The target was a bacterial cupin type-2 domain-containing protein, possibly just one domain of it: MELPKVNLKEVPVQHQKWGDGRYDRKRRHVSVALGNTREKRHPFDVEFTVIAPGHYNCPHHAHSRMSEFFIVVSGQGRVERNDDVFEIGPGDCFIQHSGTFHHILNTSETEELSFYIIADEVDGCELTINRP

The starting binder was a nanobody: QVQLVESGGGLVQAGGSLRLSCAASESSSSLYFEGWFRQAPGPEREFVATIIFKVGPTYYRNSVKGRFTISRDNAKNTVYLQMNNMKPEDTAVYYCAALALNPRGFFNFEDYWGQGTQVTVSS

Predicted structure:
């Protein structure tokens, strides 16, 4: 069954808290709520992600095939992308092309950092982690 | 799918030691984190220890630092939790967990959990 729309409030929260909170995020799998399945795959995957104050999204890593497009909704953060470092805030958009090492930190001690992630749906993607 | 199999739980006296093992079924190229969580009677499962696969840094819950050690045998695709100087408050069901990139799935990152193993520390 295909739904015409979903509100984020209707999307189940997946809370992932690893490394004594060093990686603390809440994910809403928007594409799944809109009917993305193994049998009828969407061309891309969409999630809405909230990073706890002062914590990272993930270790410093790269995806071999998958690219990710980010749309920042609220909060403040810092992105390391290969040798580049830049601050992010509401309304900022950026892309992590496949093969790009990246690291995202919520730089606020009190406010959540939230963003949409849109990723292409590709098979055979591998993960490389080079540091925490 | 990643399948995780725990072993090594049981009863131990305060001050004693146990070692938990967790064998993973999947290729190491898809693993992001491996770790241990525990649940005592109460609403929430709490983080205990993690190892970041391939690079090897470890992180611990403050209350277990210096007593617990997480390690990995890459040849056996197995993660261990060595628990020393155990206290009654360590009593819980311990769950092995992994976060993995699914190279053929429709989600990019999925959580995988073992069935849990009971650890009981008698005073």
């Amino acid at each position: 069954m295909e739904l015409p729309k979903v509100n984020l409030k209707e999307v189940p929260v997946q809370h992932q808290k690893w490394g004594d909170g060093r990686y603390d995020r809440k994910r809403r799998h928007v594409s799944v709520a809109l009917g993305n399945t193994r049998e009828k795959r969407h061309p891309f995957d969409v999630e809405f992600t909230v990073i706890a104050p002062g914590h990272y999204n993930c270790p410093h890593h790269a995806h071999s095939r998958m690219s990710e497009f980010f749309i920042v909704v609220s909060g403040q953060g810092r992105v390391e992308r290969n040798d580049d470092v830049f601050e992010i805030g509401p309304g900022d958009c950026f892309i992590q092309h496949s093969g790009t090492f990246h690291h995202i930190l919520n730089t606020s001690e009190t406010e959540e950092l939230s963003f949409y992630i849109i990723a292409d749906e590709v098979d055979g993607c591998e993960l490389t982690i080079n540091r925490p | 799918q990643v399948q995780l199999v725990e072993s090594g739980g049981g009863l131990v006296q305060a001050g004693g030691s146990l070692r938990l093992s967790c064998a993973a079924s999947e290729s190491s190229s898809s693993l992001y984190f491996e770790g241990w969580f525990r649940q005592a009677p109460g609403p929430e499962r709490e983080f205990v220890a993690t190892i970041i696969f391939k690079v090897g840094p470890t992180y611990y819950r403050n209350s277990v630092k210096g007593r617990f050690t997480i390690s990995r045998d890459n040849a056996k695709n197995t993660v261990y939790l060595q628990m020393n100087n155990m206290k009654p408050e360590d009593t819980a069901v311990y769950y092995c967990a992994a976060l993995a990139l699914n190279p053929r799935g429709f989600f990019n990152f999925e959580d995988y959990w073992g069935q849990g193993t009971q650890v009981t520390v008698s005073s």

Residues are numbered sequentially along each chain, not by an antibody scheme. The site lay mostly on strands and loops. Target Trp18 was surrounded by binder Phe33, Phe37, Thr50, Ala97 and Leu99, while binder Tyr32 rested against a second nonpolar patch, formed by target Pro59, Leu127 and Ile129. The nanobody's CDR3 loop added hydrogen bonds to target Gln16 and Arg27. Nothing was measured at the bench, so every structure and every effect described here is a computed prediction.

## Mutant 1: positions 31, 104 and 111

Together, p.Leu31Met, p.Arg104Leu and p.Asp111Thr were predicted to weaken binding relative to the starting design. Leu31 in CDR1 had no stable contact, and Arg104 in CDR3 only grazed target Arg38 and Asp123. Asp111, also in CDR3, had hydrogen-bonded to target Gln16, which a branched threonine may have been unable to do. The mutant could not be placed reliably, leaving the cause open.

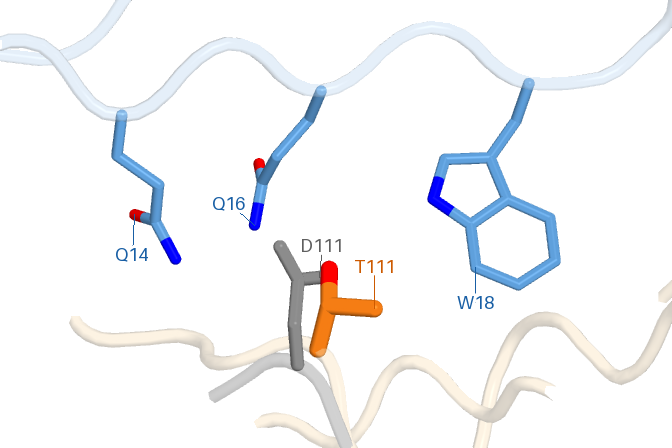
Binder p.Asp111Thr overlaid on the earlier pose, with the old side chain gray, the new one orange, and target Gln14, Gln16 and Trp18 blue. The close-ups each come from a single predicted structure, whose polar contacts are dashed; the discussion ignores those that don't recur across predictions.

## Mutant 2: position 30

The CDR1 replacement p.Ser30Gly was predicted to weaken binding. Ser30 had no lasting hold on the target, so contacts do not explain why the pose became uncertain. Glycine may have made the loop too flexible.

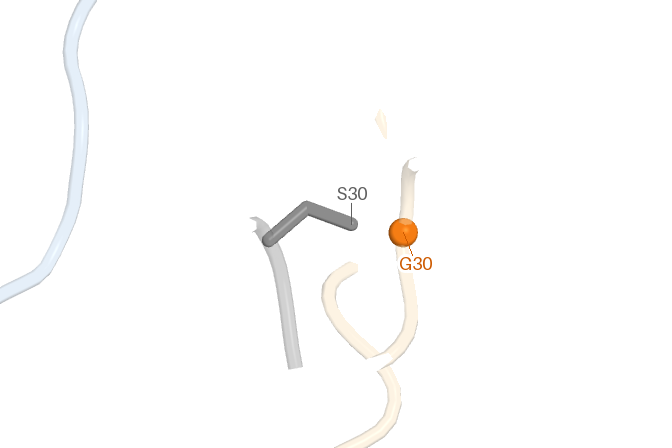
Binder p.Ser30Gly, with no target residue close enough to draw.

## Mutant 3: position 29

Weaker binding was predicted for p.Ser29Asp in CDR1. The serine had just brushed target Leu127, and the mutant had no dependable pose. A carboxylate might sit poorly beside that leucine and the acidic target Glu126.

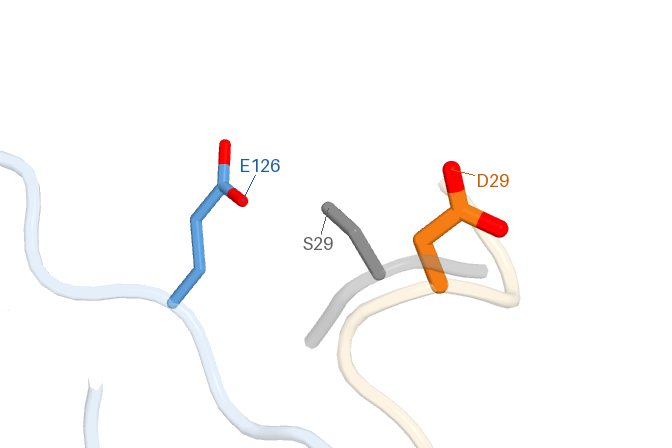
Binder p.Ser29Asp near target Glu126.

## Mutant 4: positions 34, 104 and 111

The combination of p.Glu34Arg, p.Arg104Leu and p.Asp111Asn was predicted to strengthen binding, and became the best design so far. Asn111 hydrogen-bonded to target Trp18, whereas the aspartate had bonded to Gln16. Leu104 lay against target Arg38, perhaps relieving repulsion between two arginines. In CDR1, Arg34 skimmed Trp18 just as the glutamate had.

Elsewhere, binder Thr50 gained a hydrogen bond to the backbone of target Gly19, and binder Phe106 lost contact with target Asn36. All three replacements were carried forward, though none could be credited alone.

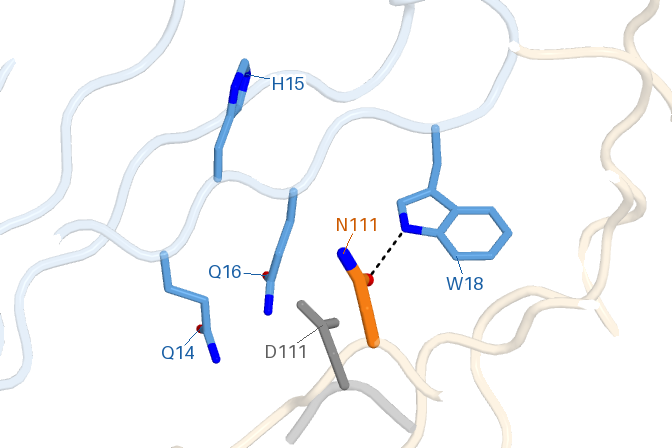
Binder p.Asp111Asn with target Gln14, His15, Gln16 and Trp18.

## Mutant 5: positions 50, 98 and 101

Introducing p.Thr50Asn, p.Ala98Asp and p.Leu101Gly was predicted to weaken binding greatly against the best design so far. Thr50 in CDR2 had contacted target Trp18 and bonded to the Gly19 backbone. In CDR3, Ala98 had lightly touched Trp18, and Leu101 target Cys125. No convincing complex emerged, possibly because Thr50's fit was lost or a charge arrived beside the indole.

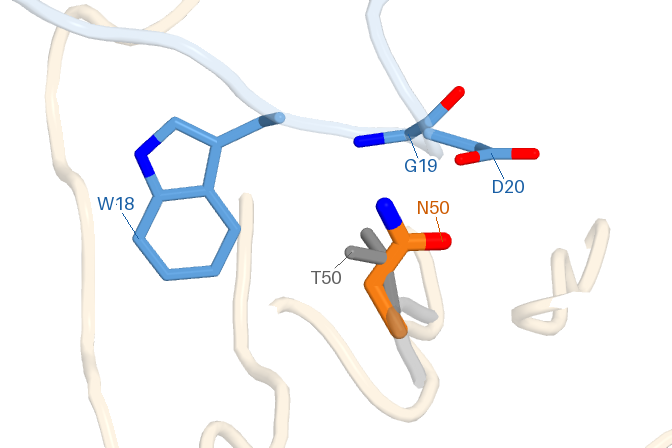
Binder p.Thr50Asn overlaid on the earlier pose, near target Trp18, Gly19 and Asp20.

## Mutant 6: positions 32, 97 and 107

With p.Tyr32Ile, p.Ala97Glu and p.Phe107Ser, the prediction was for much weaker binding. Tyr32 in CDR1 had covered target Cys58, Pro59, Leu127 and Ile129 and hydrogen-bonded to His61. In CDR3, Ala97 had sat against target Trp18, and Phe107 among target Asp45, Glu47, Met66, Glu68, Ile117 and Ala119. Crowding Trp18 with a charge or removing Phe107's ring could each account for the unresolved pose.

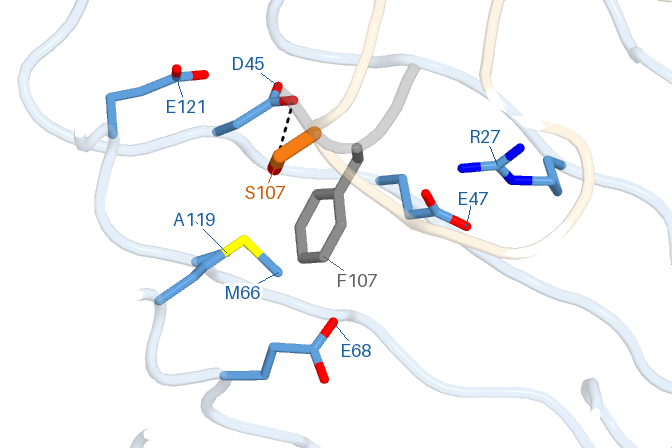
Binder p.Phe107Ser, with target residues including Asp45, Glu47, Met66 and Glu68.

## Mutant 7: position 111

On its own, p.Asn111Tyr was predicted to weaken binding sharply, and no trustworthy pose remained. Asn111 had hydrogen-bonded to target Trp18. Tyrosine holds its polar group much farther from the backbone, so it probably could not reproduce that bond.

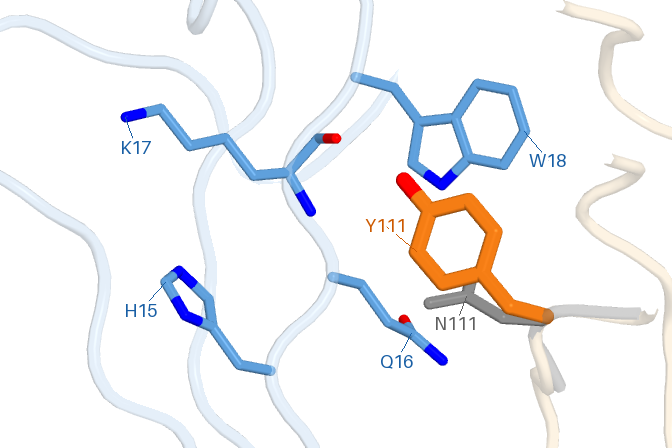
Binder p.Asn111Tyr overlaid on the earlier pose, beside target His15, Gln16, Lys17 and Trp18.

## Mutant 8: position 101

A large weakening of binding was predicted for p.Leu101Trp. The leucine had made only glancing contact with target Cys125, so there was little to lose directly. The mutant's placement was uncertain, and a broad, rigid indole may simply not have fitted.

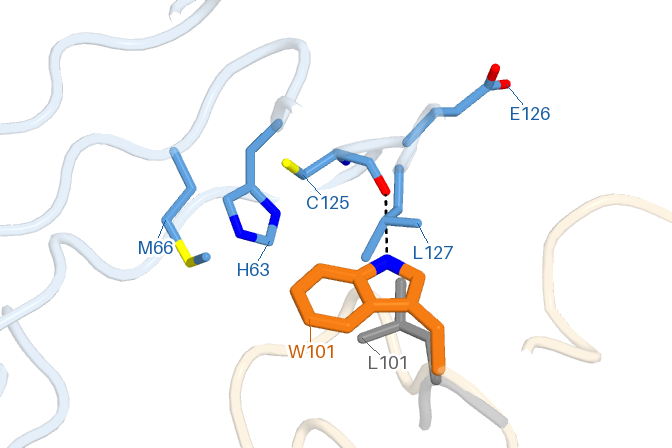
Binder p.Leu101Trp near target His63, Met66, Cys125, Glu126 and Leu127.

## Mutant 9: positions 32, 107 and 111

The replacements p.Tyr32Phe, p.Phe107Tyr and p.Asn111Gly were jointly predicted to weaken binding severely. They removed the side-chain groups able to bond to target His61 from position 32 and to target Trp18 from position 111, and added a hydroxyl to the closely surrounded ring at 107. Without a credible pose, these effects could not be separated.

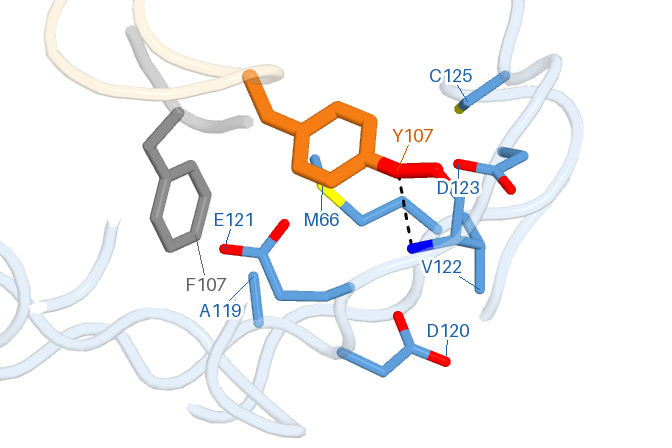
Binder p.Phe107Tyr, with target residues including Met66, Ala119, Glu121 and Val122.

## Mutant 10: position 55

In CDR2, p.Val55Asp was predicted to weaken binding substantially, leaving the complex ill defined. Valine had leaned on target Ile129 and Asn130. Aspartate is similar in size, so the likely cost was pressing a charge against the nonpolar isoleucine.

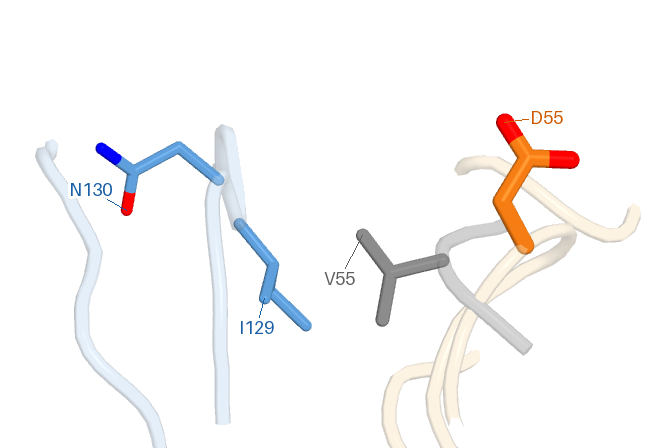
Binder p.Val55Asp overlaid on the earlier pose, beside target Ile129 and Asn130.

## Mutant 11: positions 52, 57 and 98

Combining p.Ile52Phe, p.Pro57Gln and p.Ala98Gly was predicted to weaken binding markedly. In CDR2, Ile52 had nestled among target Tyr23, Ile129 and Pro132, with Pro57 also against Pro132. Ala98 had scarcely reached target Trp18. The mutant found no settled position, perhaps because phenylalanine overfilled its space, or because losing proline and adding glycine loosened the backbone.

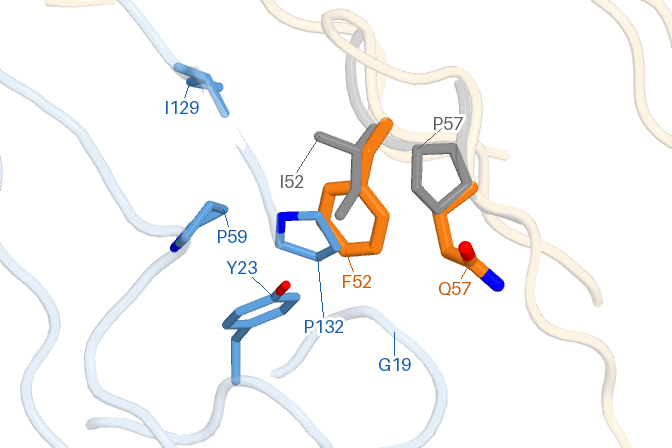
Binder p.Ile52Phe and p.Pro57Gln overlaid on the earlier pose, near target Tyr23, Ile129 and Pro132.

## Mutant 12: positions 29, 105 and 109

Binding was predicted to weaken greatly with p.Ser29Tyr, p.Gly105Asn and p.Phe109Tyr. Ser29 and Gly105 had only grazed target Leu127 and Val122, respectively. Phe109 in CDR3 had bonded through its backbone to target Gln14, Gln16 and Arg27, and lay against His63 and Leu127. All three replacements added bulk, which might have displaced those bonds, but the pose was too doubtful to tell.

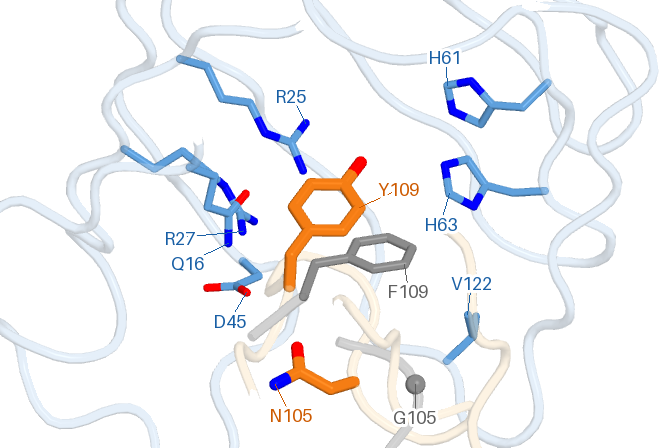
Binder p.Phe109Tyr and p.Gly105Asn overlaid on the earlier pose, with target residues including Gln16, Arg27, His63 and Val122.

## Mutant 13: position 104

The replacement p.Leu104Ile was predicted to weaken binding considerably, with no reliable pose. Leu104 had rested on target Arg38, a contact that hardly explains so large an effect from an isomer. Branching nearer the backbone may have disturbed the shape of CDR3.

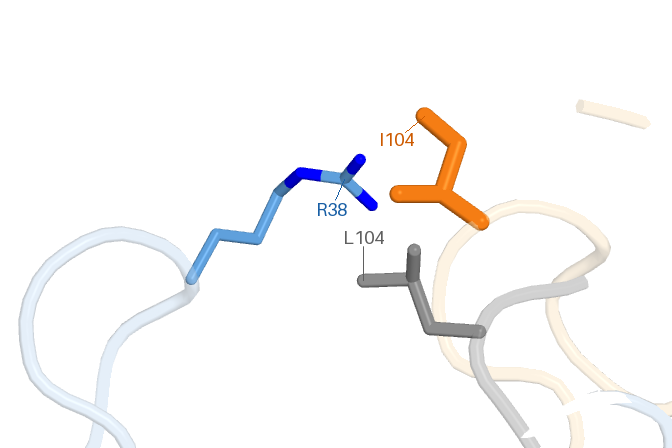
Binder p.Leu104Ile overlaid on the earlier pose, beside target Arg38.

## Mutant 14: position 33

For p.Phe33Trp in CDR1, far weaker binding was predicted. The phenyl ring had fitted among target Trp18, Tyr23 and Pro59. The mutant could not be docked with any certainty, suggesting that this space had no room for a larger ring.

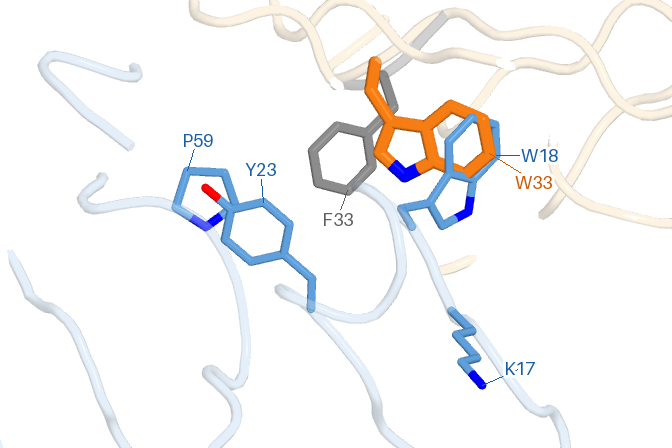
Binder p.Phe33Trp overlaid on the earlier pose, among target Trp18, Tyr23 and Pro59.

## Mutant 15: position 101

The replacement p.Leu101Arg was predicted to strengthen binding greatly, and was kept in the best design so far. Where leucine had merely brushed target Cys125, arginine hydrogen-bonded to its backbone. A long, flexible donor seemed to suit this acidic stretch of the target in a way that leucine, tryptophan or glycine could not.

Binder Asn111 also gained a bond to the backbone of target His15. Meanwhile, binder Leu104 lost its contact with target Arg38, and binder Glu110 its bond to target Gln14.

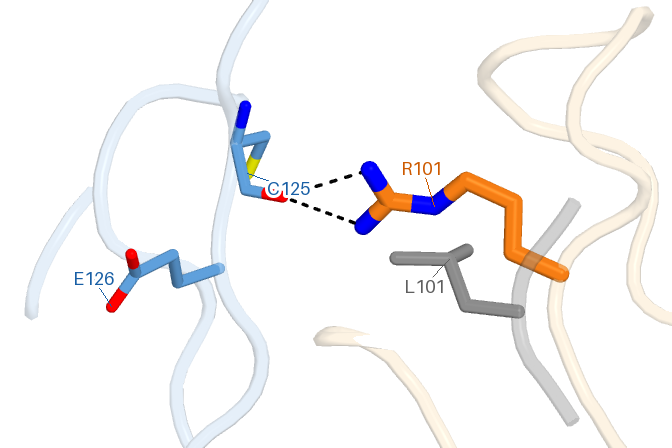
Binder p.Leu101Arg with target Cys125 and Glu126.

## Mutant 16: positions 29, 33 and 57

Against the Arg101 design, p.Ser29Leu, p.Phe33Tyr and p.Pro57Trp were predicted to weaken binding steeply. Ser29 had lightly touched target Glu126 and Leu127, Phe33 had sat among Trp18, Tyr23 and Pro59, and Pro57 had met Pro132. No clear pose survived. Crowding at 33 would agree with the tryptophan result, although all three side chains grew.

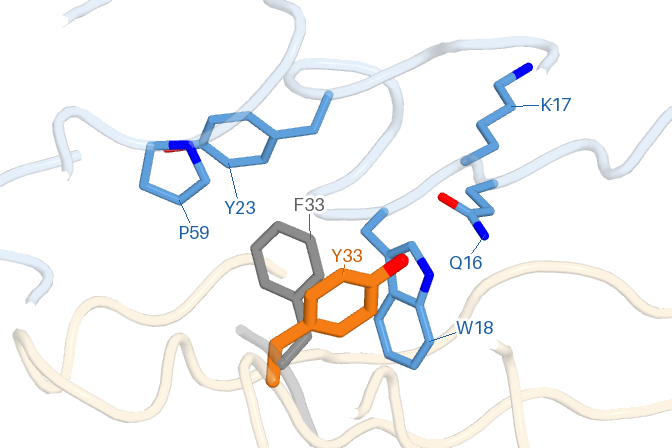
Binder p.Phe33Tyr overlaid on the earlier pose, near target Trp18, Tyr23 and Pro59.

## Mutant 17: positions 32, 34 and 56

Together, p.Tyr32Met, p.Arg34Ala and p.Gly56Pro were predicted to strengthen binding, and all were kept. Met32 retained tyrosine's contacts with target Cys58, Pro59, Leu127 and Ile129 but gave up His61, so that hydrogen bond appeared dispensable. Ala34, like the arginine, only skimmed target Trp18. Position 56 had no steady contact before or after, though proline may have stiffened CDR2.

Binder Phe107 gained contact with target Glu121, while framework Phe47 lost target Gly19. The improvement could not be assigned to any one replacement.

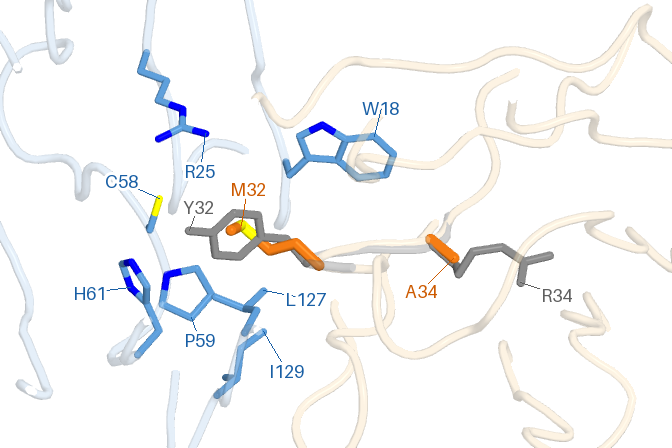
Binder p.Tyr32Met and p.Arg34Ala, with target residues including Trp18, Pro59, His61, Leu127 and Ile129.

## What the target wants from a binder

Mutant 17 was the best design overall, with a confidently modelled interface and much stronger predicted binding than the start. It carried p.Tyr32Met, p.Glu34Ala, p.Gly56Pro, p.Leu101Arg, p.Arg104Leu and p.Asp111Asn: QVQLVESGGGLVQAGGSLRLSCAASESSSSLMFAGWFRQAPGPEREFVATIIFKVPPTYYRNSVKGRFTISRDNAKNTVYLQMNNMKPEDTAVYYCAALARNPLGFFNFENYWGQGTQVTVSS

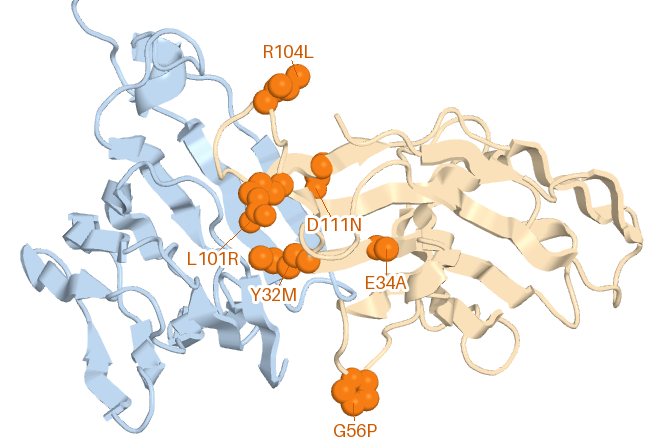
The final complex, with the target pale blue, the binder pale orange and side chains that differ from the start as orange spheres.

The predictions favored a snug, largely nonpolar enclosure for target Trp18, built from binder Phe33, Phe37, Ala97 and Leu99, with Thr50 also bonding to the backbone of target Gly19. Over the target's Pro59, Leu127, Ile129 and Pro132, they favored the binder's nonpolar Met32, Ile52, Val55 and Pro57.

In CDR3, the favored binder had an arginine at 101 reaching the backbone of target Cys125, the only gain traced to a single replacement. A compact amide at 111 bonded to target Trp18 and the His15 backbone. Phenylalanines at 106 and 107 covered the target loops around Arg38 and Val122, Asn108 bonded to target His29, and the Phe109 backbone bonded to target Gln16 and Arg27.

On the binder, the predictions argued against larger rings at 33, bulky aromatics at 101 or 111, and aspartate at 29 or 55. They also disfavored glycine at 30 and isoleucine at 104, where small changes with little direct contact at stake may have upset the shape of a loop.